The binder, an antibody Fv, covered two adjoining patches on an RNA helicase from Pseudomonas. One was largely helical and rich in charged side chains, most of them acidic. The other was built from strands and a following loop, and offered aromatic and aliphatic side chains alongside exposed backbone.

Target sequence: MTTDAKSVSDWMLAQIEKDGCLYQDDVVDHIVRAKSEVLLRENTEGNLVLGTTVLNAFKKLTPDSIVWVGPDKYWRWRVTEDEPGRNARG

Starting design: VH: QVQLVQSGAEVKKPGASVKVSCKGSGYTFTDYNIHWVRQAPGQRLEWIGEIKPSNGRTKYNQKFKGRVTLTVDISASTAYMELSSLRSEDTAVYYCARSFFIGGATGLDIWGQGTLVTVSS VL: DVVMTQSPLSLPVTPGEPASISCRSSQMFPGNVANAFFNWYLQKPGQSPQLLIYGGSNRASGVPDRFSGSGSGTDFTLKISRVEAEDVGVYYCMQYLLMQATFGQGTKVEIK

A model of the two together, with the target as the first chain:
């Protein structure tokens, strides 16, 4: 099994299809358990977060259907009330 | 046979806490999320929250923010719901239910028998 | 917040006649996403709820084919082609959206 940006982004979409949302921390945990930390980066607080290769692959896979809820650090399906773009407040 | 079996009825005083258990059998417990739903006498079903047993991730109805805690014991195939600071309006039957995912769709296909929690002074 | 509005709230029926229950969600999603998280439940008197329809139109295991679900977007309908005495109870729509599940008010179906 090859763990790369594409396989992680496919897995991310599958989780949202199943659960309706997906927390970044759970993706990080998935990648750590798969021993693929090259796909991660450290943010300015020293925490592990997704690297740009996974984020870009996921954005390409879900350009219009998914929003990132920044304050709570998760992805969910877009609703009509969401503002244009990938970011949502709630 | 797949089933969820809940703990027995509880009588509590205002201000107390209650912990209801929900034991799954006949399936792989960590493959399915557990939802909690309550129903006060004569009222609609009300969703409380959900827990994913494989990683412990929870989601809560904001109405219960700060008062409800969902947990699991994977080795016992058991989910728990604890509701604190009980009030008389928390008197209800509390259900657990498992969610499934088939063909891109989800639903709560197996429900526990319900646990009556009565809050009275 | 998502609000699920059912109509009617009370539905007296004669056995053998059809019945129809509608449910409207206050949130719009793309049709396939809205349906994927949309369910109908029946709670017979004295029992736990049971799943009837998932994915907007799929019958759960053991559910008779007189039950059918339809709709998309914000408007969903449950139909019973010929009501039987065992169909009495309260019918709930439910949608799992925006990090939470929301039930409708319930529709009480009873024999007239």
């Amino acid at each position: 099994m090859t763990t790369d940006a594409k396989s992680v982004s496919d897995w991310m979409l599958a989780q949202i299809e199943k659960d309706g949302c997906l927390y970044q921390d759970d993706v990080v945990d998935h990648i750590v358990r798969a021993k693929s930390e090259v796909l991660l980066r450290e943010n300015t607080e020293g925490n592990l977060v997704l690297g740009t290769t996974v984020l870009n692959a996921f954005k390409k896979l879900t350009p219009d259907s998914i929003v990132w809820v920044g304050p709570d650090k998760y992805w969910r399906w877009r609703v009509t009330e969401d503002e244009p773009g990938r970011n949502a407040r709630g | 046979q797949v089933q969820l079996v809940q703990s027995g009825a509880e009588v509590k005083k205002p201000g107390a806490s209650v912990k209801v258990s929900c034991k799954g059998s006949g399936y792989t417990f960590t493959d399915y999320n557990i939802h909690w739903v309550r129903q006060a006498p004569g009222q609609r079903l009300e969703w409380i929250g959900e827990i994913k047993p494989s990683n412990g991730r929870t989601k809560y109805n904001q109405k219960f923010k700060g008062r409800v805690t969902l947990t699991v014991d994977i080795s016992a195939s058991t989910a728990y719901m604890e509701l604190s600071s009980l009030r008389s309006e928390d008197t209800a039957v509390y259900y657990c239910a498992r969610s499934f995912f088939i063909g891109g769709a989800t639903g709560l296909d197996i429900w526990g028998q319900g646990t009556l929690v009565t809050v009275s002074s | 917040d998502v609000v699920m509005t059912q109509s009617p709230l009370s539905l007296p029926v004669t056995p053998g006649e059809p019945a129809s229950i509608s449910c409207r969600s206050s949130q719009m999603f793309p049709g396939n996403v809205a349906n994927a998280f949309f369910n109908w439940y029946l709670q017979k008197p004295g029992q736990s709820p049971q799943l009837l329809i998932y994915g907007g139109s799929n019958r759960a295991s053991g559910v008779p084919d007189r039950f059918s679900g339809s709709g998309s977007g914000t408007d969903f309908t449950l139909k019973i082609s010929r009501v039987e005495a065992e169909d009495v109870g309260v019918y709930y729509c439910m949608q799992y959206l925006l990090m939470q599940a929301t039930f409708g008010q319930g529709t009480k179906v009873e024999i007239k």

All structures and effects on binding described here were computed, and none was measured. Binder residues carry the prefix H: for the heavy chain or L: for the light chain, whereas target residues have no prefix. Numbering is sequential along each chain and follows no antibody scheme.

In the starting model, the heavy chain faced the charged patch, with H:Asn33, H:Lys52 and H:Lys59 converging on Asp19 and H:Arg57 pairing with Asp26. The light chain lay mainly across the stretch from Tyr74 to Thr80. In each round, a script mutated the best design so far, termed the parent, and the variant was compared with it.

## Round 1: L:P30V

With L:P30V, the predicted affinity for the target rose sharply. The proline, in CDR-L1, had only grazed Arg78. Valine formed a backbone-to-backbone hydrogen bond with that residue and packed against Arg78, Val79 and Thr80. Nearby, L:Gln27 gained contact with Glu81, while the backbone of L:Met28 gave up a hydrogen bond to Thr80.

Proline lacks an amide hydrogen and restricts the backbone, so its replacement probably allowed the loop to pair with the target's main chain. The variant became the parent.

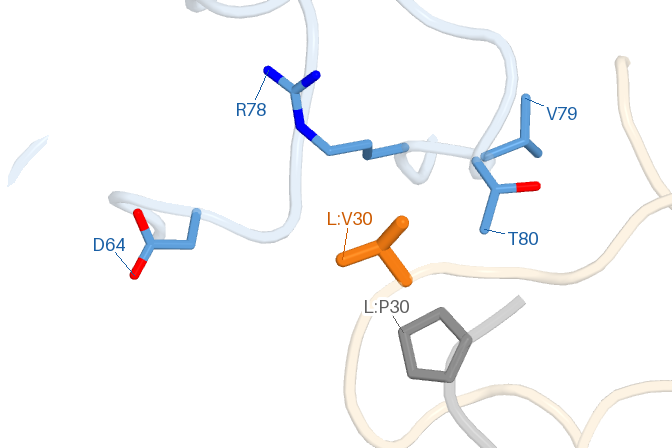
L:P30V beside Asp64, Arg78, Val79 and Thr80, with the old side chain in gray, the new one in orange and target residues in blue. Throughout, dashed lines are the polar contacts of just the one model drawn; the text counts only contacts that most of the models share.

## Round 2: L:F29Y

The mutation L:F29Y registered a gain in computed affinity. In the parent, this CDR-L1 phenylalanine rested on Trp77. Tyrosine kept that contact and also reached Val79, although L:Gln27 lost a hydrogen bond to Glu81. The added hydroxyl made no hydrogen bond to the target, so broader packing was a plausible, if unproven, explanation. The tyrosine was carried forward.

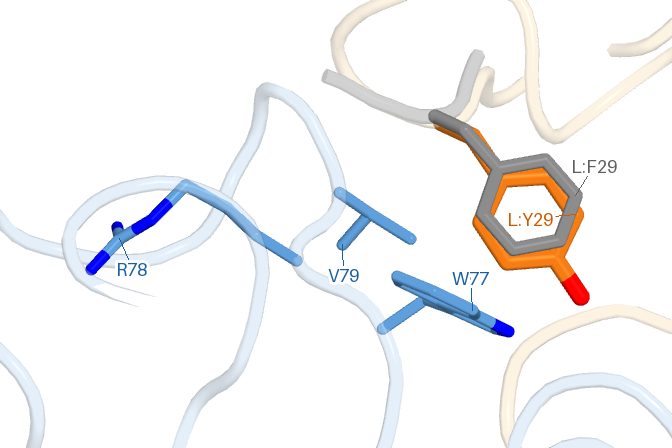
L:F29Y shown with Trp77, Arg78 and Val79 of the target.

## Round 3: L:V30W and L:F37I

Carrying L:V30W and L:F37I, the binder was severely impaired in predicted binding relative to the parent. Tryptophan preserved the backbone bond to Arg78 and the packing with Arg78 and Val79, but exchanged Thr80 for Asp64. Further along CDR-L1, L:Phe37 had lain against Gly20 and Trp77, whereas isoleucine found no stable contact. L:Met99 also lost touch with Tyr23.

The isoleucine may have been too short to replace the ring, or the tryptophan too bulky for its site, but neither was tested alone. Both were discarded.

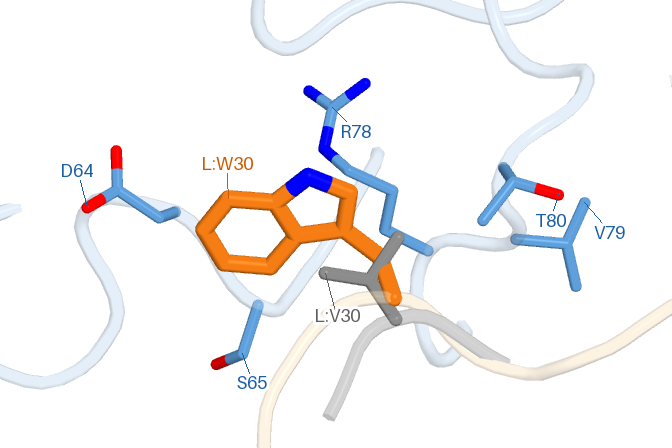
L:V30W shown with Asp64, Ser65, Arg78, Val79 and Thr80 of the target.

## Round 4: L:F37Y

L:F37Y was expected to leave affinity essentially intact. The ring still packed against Gly20 and Trp77, and the tyrosine added hydrogen bonds to Trp77 and to the backbone of Ile16 and Glu17. L:Tyr29, meanwhile, lost contact with Val79. Polar groups must shed water to bond across an interface, a cost that may have cancelled the benefit. The parent kept its phenylalanine.

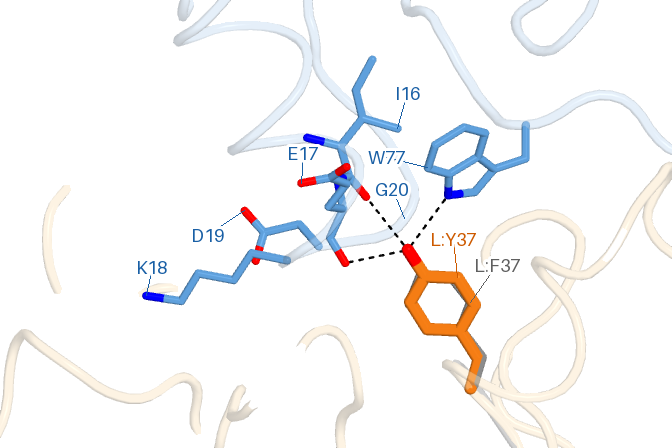
L:F37Y shown with target residues Ile16 to Gly20 and Trp77.

## Round 5: H:F101E and L:L98D

Between the parent and the variant bearing H:F101E and L:L98D, the better predicted binder was the parent, by a wide margin. H:Phe101 in CDR-H3 had packed against Glu17 and Lys18, and L:Leu98 in CDR-L3 against Arg76 and Val79. The variant could not be placed reliably on the target, so its contacts were unknown.

Both mutations replaced a hydrophobic group with a carboxylate, which is costly to bury and might have been repelled by the acidic parts of the site. Their separate effects were unresolved, and neither was retained.

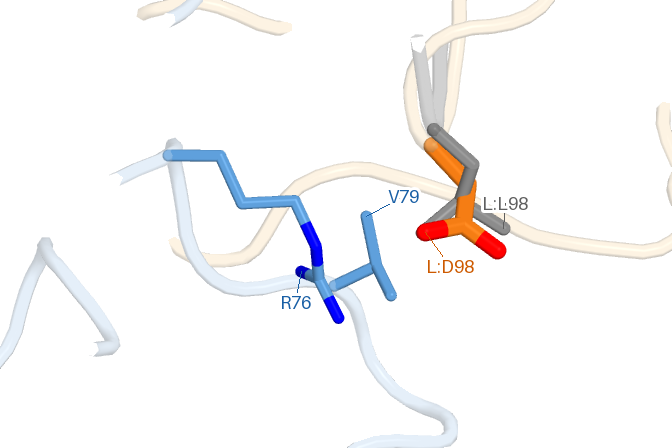
L:L98D shown with Arg76 and Val79 of the target.

## Round 6: H:R57L

The H:R57L variant's modelled affinity decreased steeply. In CDR-H2, the arginine had both leaned on Tyr23 and formed a salt bridge with Asp26. Leucine preserved only the packing. An unfavorable approach of H:Lys52 to Lys18 also disappeared, evidently without compensating. The charge pair therefore seemed to be the arginine's main contribution, and the parent stood.

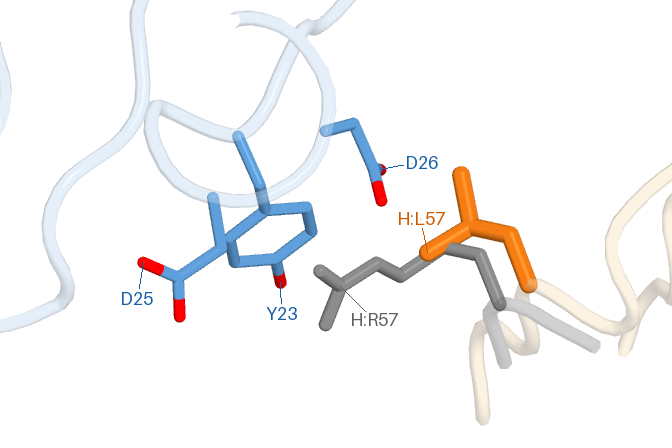
H:R57L shown with Tyr23, Asp25 and Asp26 of the target.

## Round 7: H:N33H and L:F37Y

With H:N33H and L:F37Y together, predicted affinity fell. Histidine in CDR-H1 hydrogen-bonded to Asp19, as asparagine had, and also packed against it. The tyrosine repeated its hydrogen bonds from round 4 and stayed on Trp77, but no longer covered Gly20. H:Lys59 lost contact with Cys21, while H:Glu50 and H:Lys52 ceased to lie near the like charges of Asp19 and Lys18, respectively.

Because L:F37Y alone had been neutral on this parent, the loss pointed to the histidine or to the combination, perhaps through crowding around Asp19. The pair was dropped.

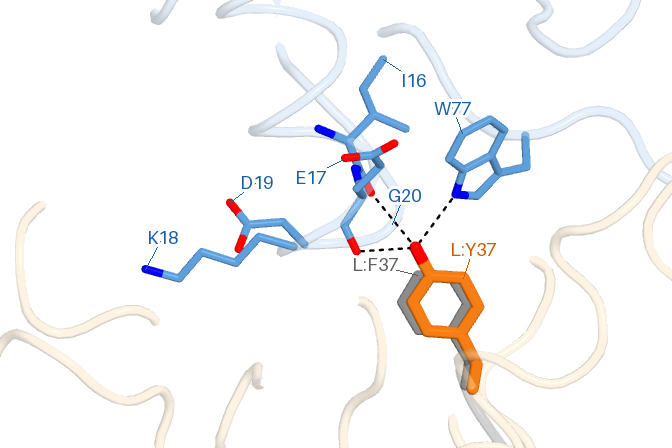
L:F37Y beside target residues Ile16 to Gly20 and Trp77.

## Round 8: L:V33I

For L:V33I, computed affinity was about level. Valine and isoleucine at this CDR-L1 position both packed against Trp77, and the extra carbon found no new partner. Valine was kept.

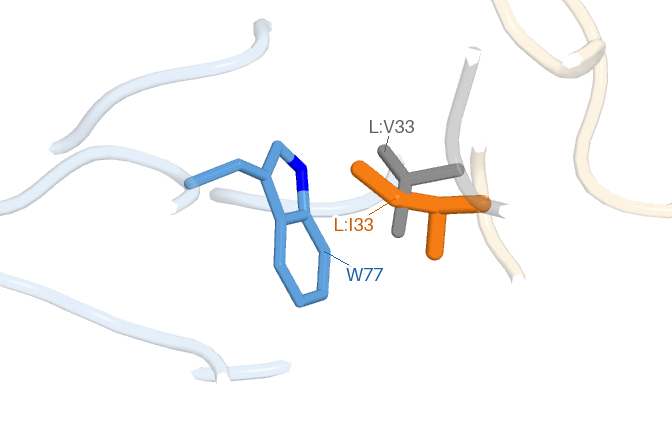
L:V33I shown with Trp77 of the target.

## Round 9: L:L97I and L:M99I

Carrying L:L97I and L:M99I in CDR-L3, the binder improved on the parent in predicted binding. L:Ile97 touched Val79, just as leucine had. L:Ile99 retained the methionine's contacts with Cys21 and Tyr74 but traded Tyr23 for Arg76. Elsewhere, L:Gln27 recovered its hydrogen bond to Glu81, and L:Tyr29 lost contact with Val79.

Isoleucine is branched close to the backbone and less flexible than methionine, so the pair may have steadied the loop against the strands. Neither mutation could be credited individually, and both entered the new parent.

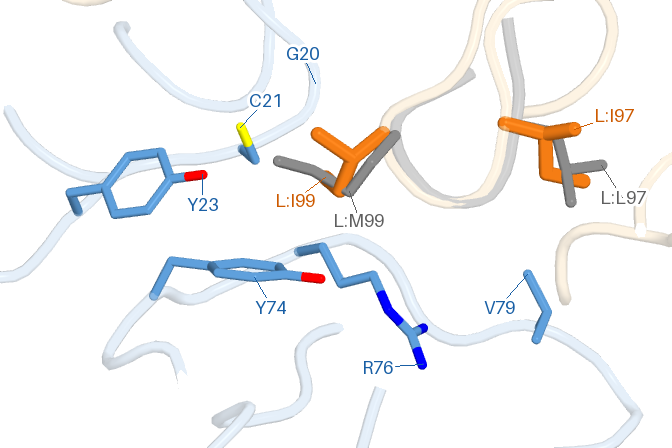
L:L97I and L:M99I shown with Gly20, Cys21, Tyr23, Tyr74, Arg76 and Val79 of the target.

## Round 10: H:R57L

On the updated parent, H:R57L was expected to lower affinity greatly. Leucine again held on to Tyr23 but forfeited the salt bridge to Asp26, and H:Lys52 again lost its proximity to Lys18. The altered light chain had apparently done nothing to relieve the dependence on this charge pair, and arginine remained.

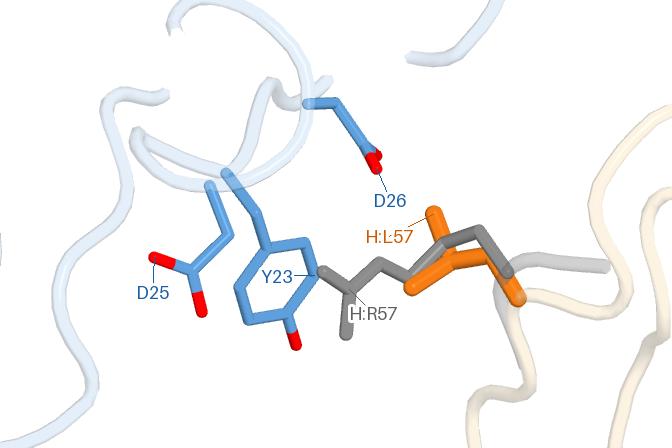
H:R57L beside target residues Tyr23, Asp25 and Asp26.

## Round 11: L:V33I

Of the updated parent and its L:V33I variant, neither was clearly the better predicted binder. As in round 8, either side chain contacted only Trp77, suggesting that valine already supplied the packing available there. The mutation was not adopted.

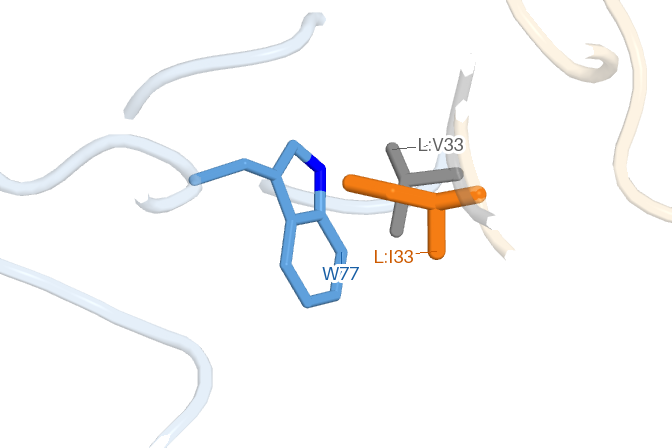
L:V33I beside target residue Trp77.

## Round 12: H:K59F and H:T106Y

In the variant with H:K59F and H:T106Y, modelled affinity decreased markedly. H:Lys59 in CDR-H2 had hydrogen-bonded to the backbone of Asp19 and packed against Cys21. Phenylalanine touched Cys21 and Tyr23 but could not supply that bond. In CDR-H3, tyrosine merely brushed Lys18, like the threonine before it. H:Lys52 gained packing with Asp19 and no longer approached Lys18, while L:Phe37 lost Gly20.

The missing hydrogen bond and positive charge offered the likeliest explanation, although an effect of the bulky tyrosine could not be excluded. The parent was retained.

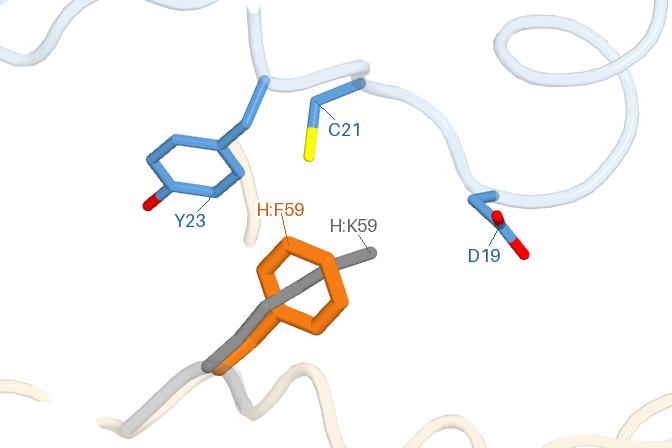
H:K59F shown with Asp19, Cys21 and Tyr23 of the target.

## Round 13: L:V30Q

With L:V30Q, predicted affinity stayed roughly where it was. Glutamine kept the backbone hydrogen bond and packing with Arg78 but gave up the valine's contacts with Val79 and Thr80. This tolerance suggested that the gain in round 1 owed more to main-chain pairing than to the valine side chain. Valine stayed in the parent.

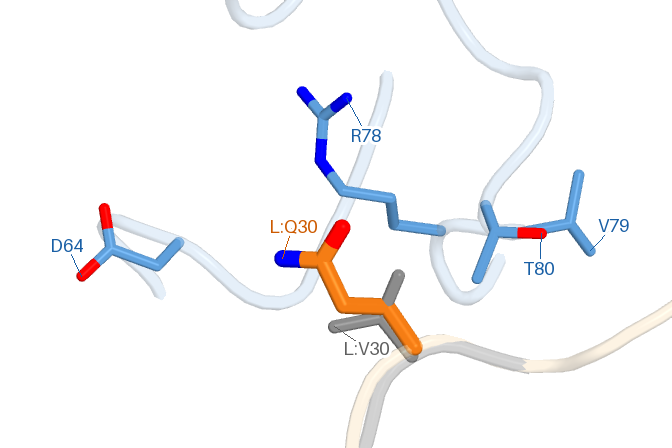
L:V30Q shown with Asp64, Arg78, Val79 and Thr80 of the target.

## Round 14: H:F101T

The mutation H:F101T registered a drop in computed affinity. The CDR-H3 phenylalanine had spanned Glu17 and Lys18, whereas threonine reached only Lys18, and L:Phe37 also lost its packing with Trp77. Charged residues have nonpolar stems, which a broad ring probably covered better than a small polar side chain could. The mutation was set aside.

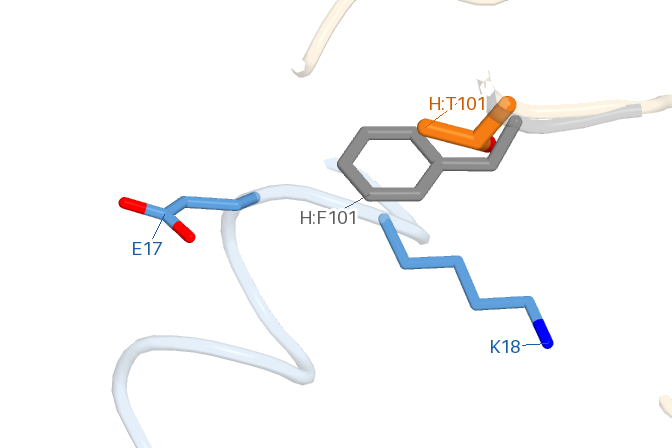
H:F101T shown with Glu17 and Lys18 of the target.

## Round 15: H:K52H and L:M28L

Carrying H:K52H and L:M28L, the binder was predicted to bind far more weakly than the parent. H:Lys52 in CDR-H2 had formed a hydrogen bond with Gln15 and a salt bridge with Asp19, despite lying near Lys18. Histidine, shorter and mostly uncharged at neutral pH, simply rested against Asp19. In CDR-L1, leucine reproduced the methionine's backbone bond and packing with Thr80.

The contacts thus implicated the loss of the lysine, although no variant isolated it. Neither mutation was kept.

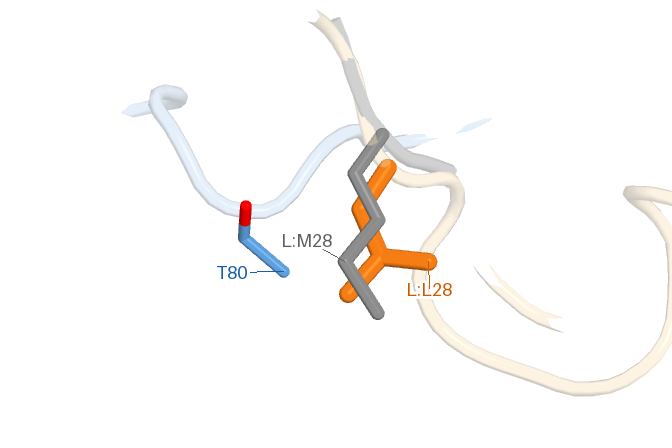
L:M28L shown with Thr80 of the target.

## Round 16: H:F101G and L:M28S

Together, H:F101G and L:M28S were expected to lower affinity. Glycine removed the ring from Glu17 and Lys18, leaving only glancing contact with Lys18 and Asp19. Serine kept the backbone bond to Thr80 but lost the methionine's packing there, while L:Tyr29 regained Val79. The result agreed with round 14, though either truncation could have contributed, and the parent was left unchanged.

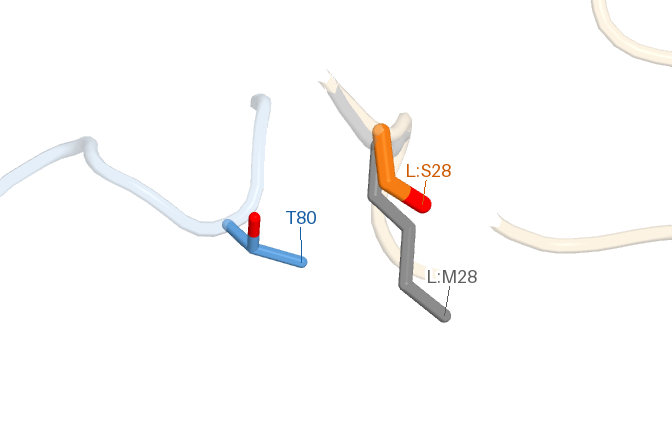
L:M28S beside target residue Thr80.

## The resulting design and the target's preferences

The best design overall was the one from round 9, which combined L:P30V, L:F29Y, L:L97I and L:M99I. It was predicted to bind far better than the start, and its interface was modelled with confidence.

Final design: VH: QVQLVQSGAEVKKPGASVKVSCKGSGYTFTDYNIHWVRQAPGQRLEWIGEIKPSNGRTKYNQKFKGRVTLTVDISASTAYMELSSLRSEDTAVYYCARSFFIGGATGLDIWGQGTLVTVSS VL: DVVMTQSPLSLPVTPGEPASISCRSSQMYVGNVANAFFNWYLQKPGQSPQLLIYGGSNRASGVPDRFSGSGSGTDFTLKISRVEAEDVGVYYCMQYILIQATFGQGTKVEIK

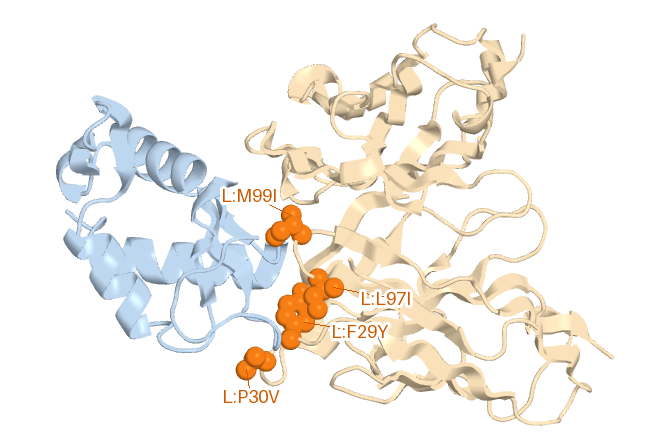
The whole final complex, with the target in pale blue, the binder in pale orange and the side chains that differ from the start as orange spheres.

On the charged patch, the predictions favored long, positively charged side chains. The evidence was firmest for H:Arg57 opposite Asp26, since H:Lys52 and H:Lys59, which engaged Asp19, were changed only in double mutants. They also favored an aromatic ring at H:101 across Glu17 and Lys18 and, more tentatively, a compact hydrogen-bonding residue at H:33.

On the strands and loop, they favored a residue at L:30 whose backbone could pair with Arg78, with valine and glutamine serving about equally. Around Trp77, the preferred arrangement was tyrosine at L:29, valine or isoleucine at L:33, and phenylalanine or tyrosine at L:37. Branched hydrophobic residues at L:97 to L:99 covered Cys21, Tyr74, Arg76 and Val79.

The predictions argued against proline at L:30, removal of the CDR-H2 positive charges and a small residue at H:101. They also disfavored acidic residues placed together at H:101 and L:98, and tryptophan at L:30 combined with isoleucine at L:37. Extra hydrogen bonds or bulk did not by themselves raise predicted affinity, which was best served by keeping the heavy chain's charge pairs while fitting the light chain to the target's exposed backbone and nonpolar surface.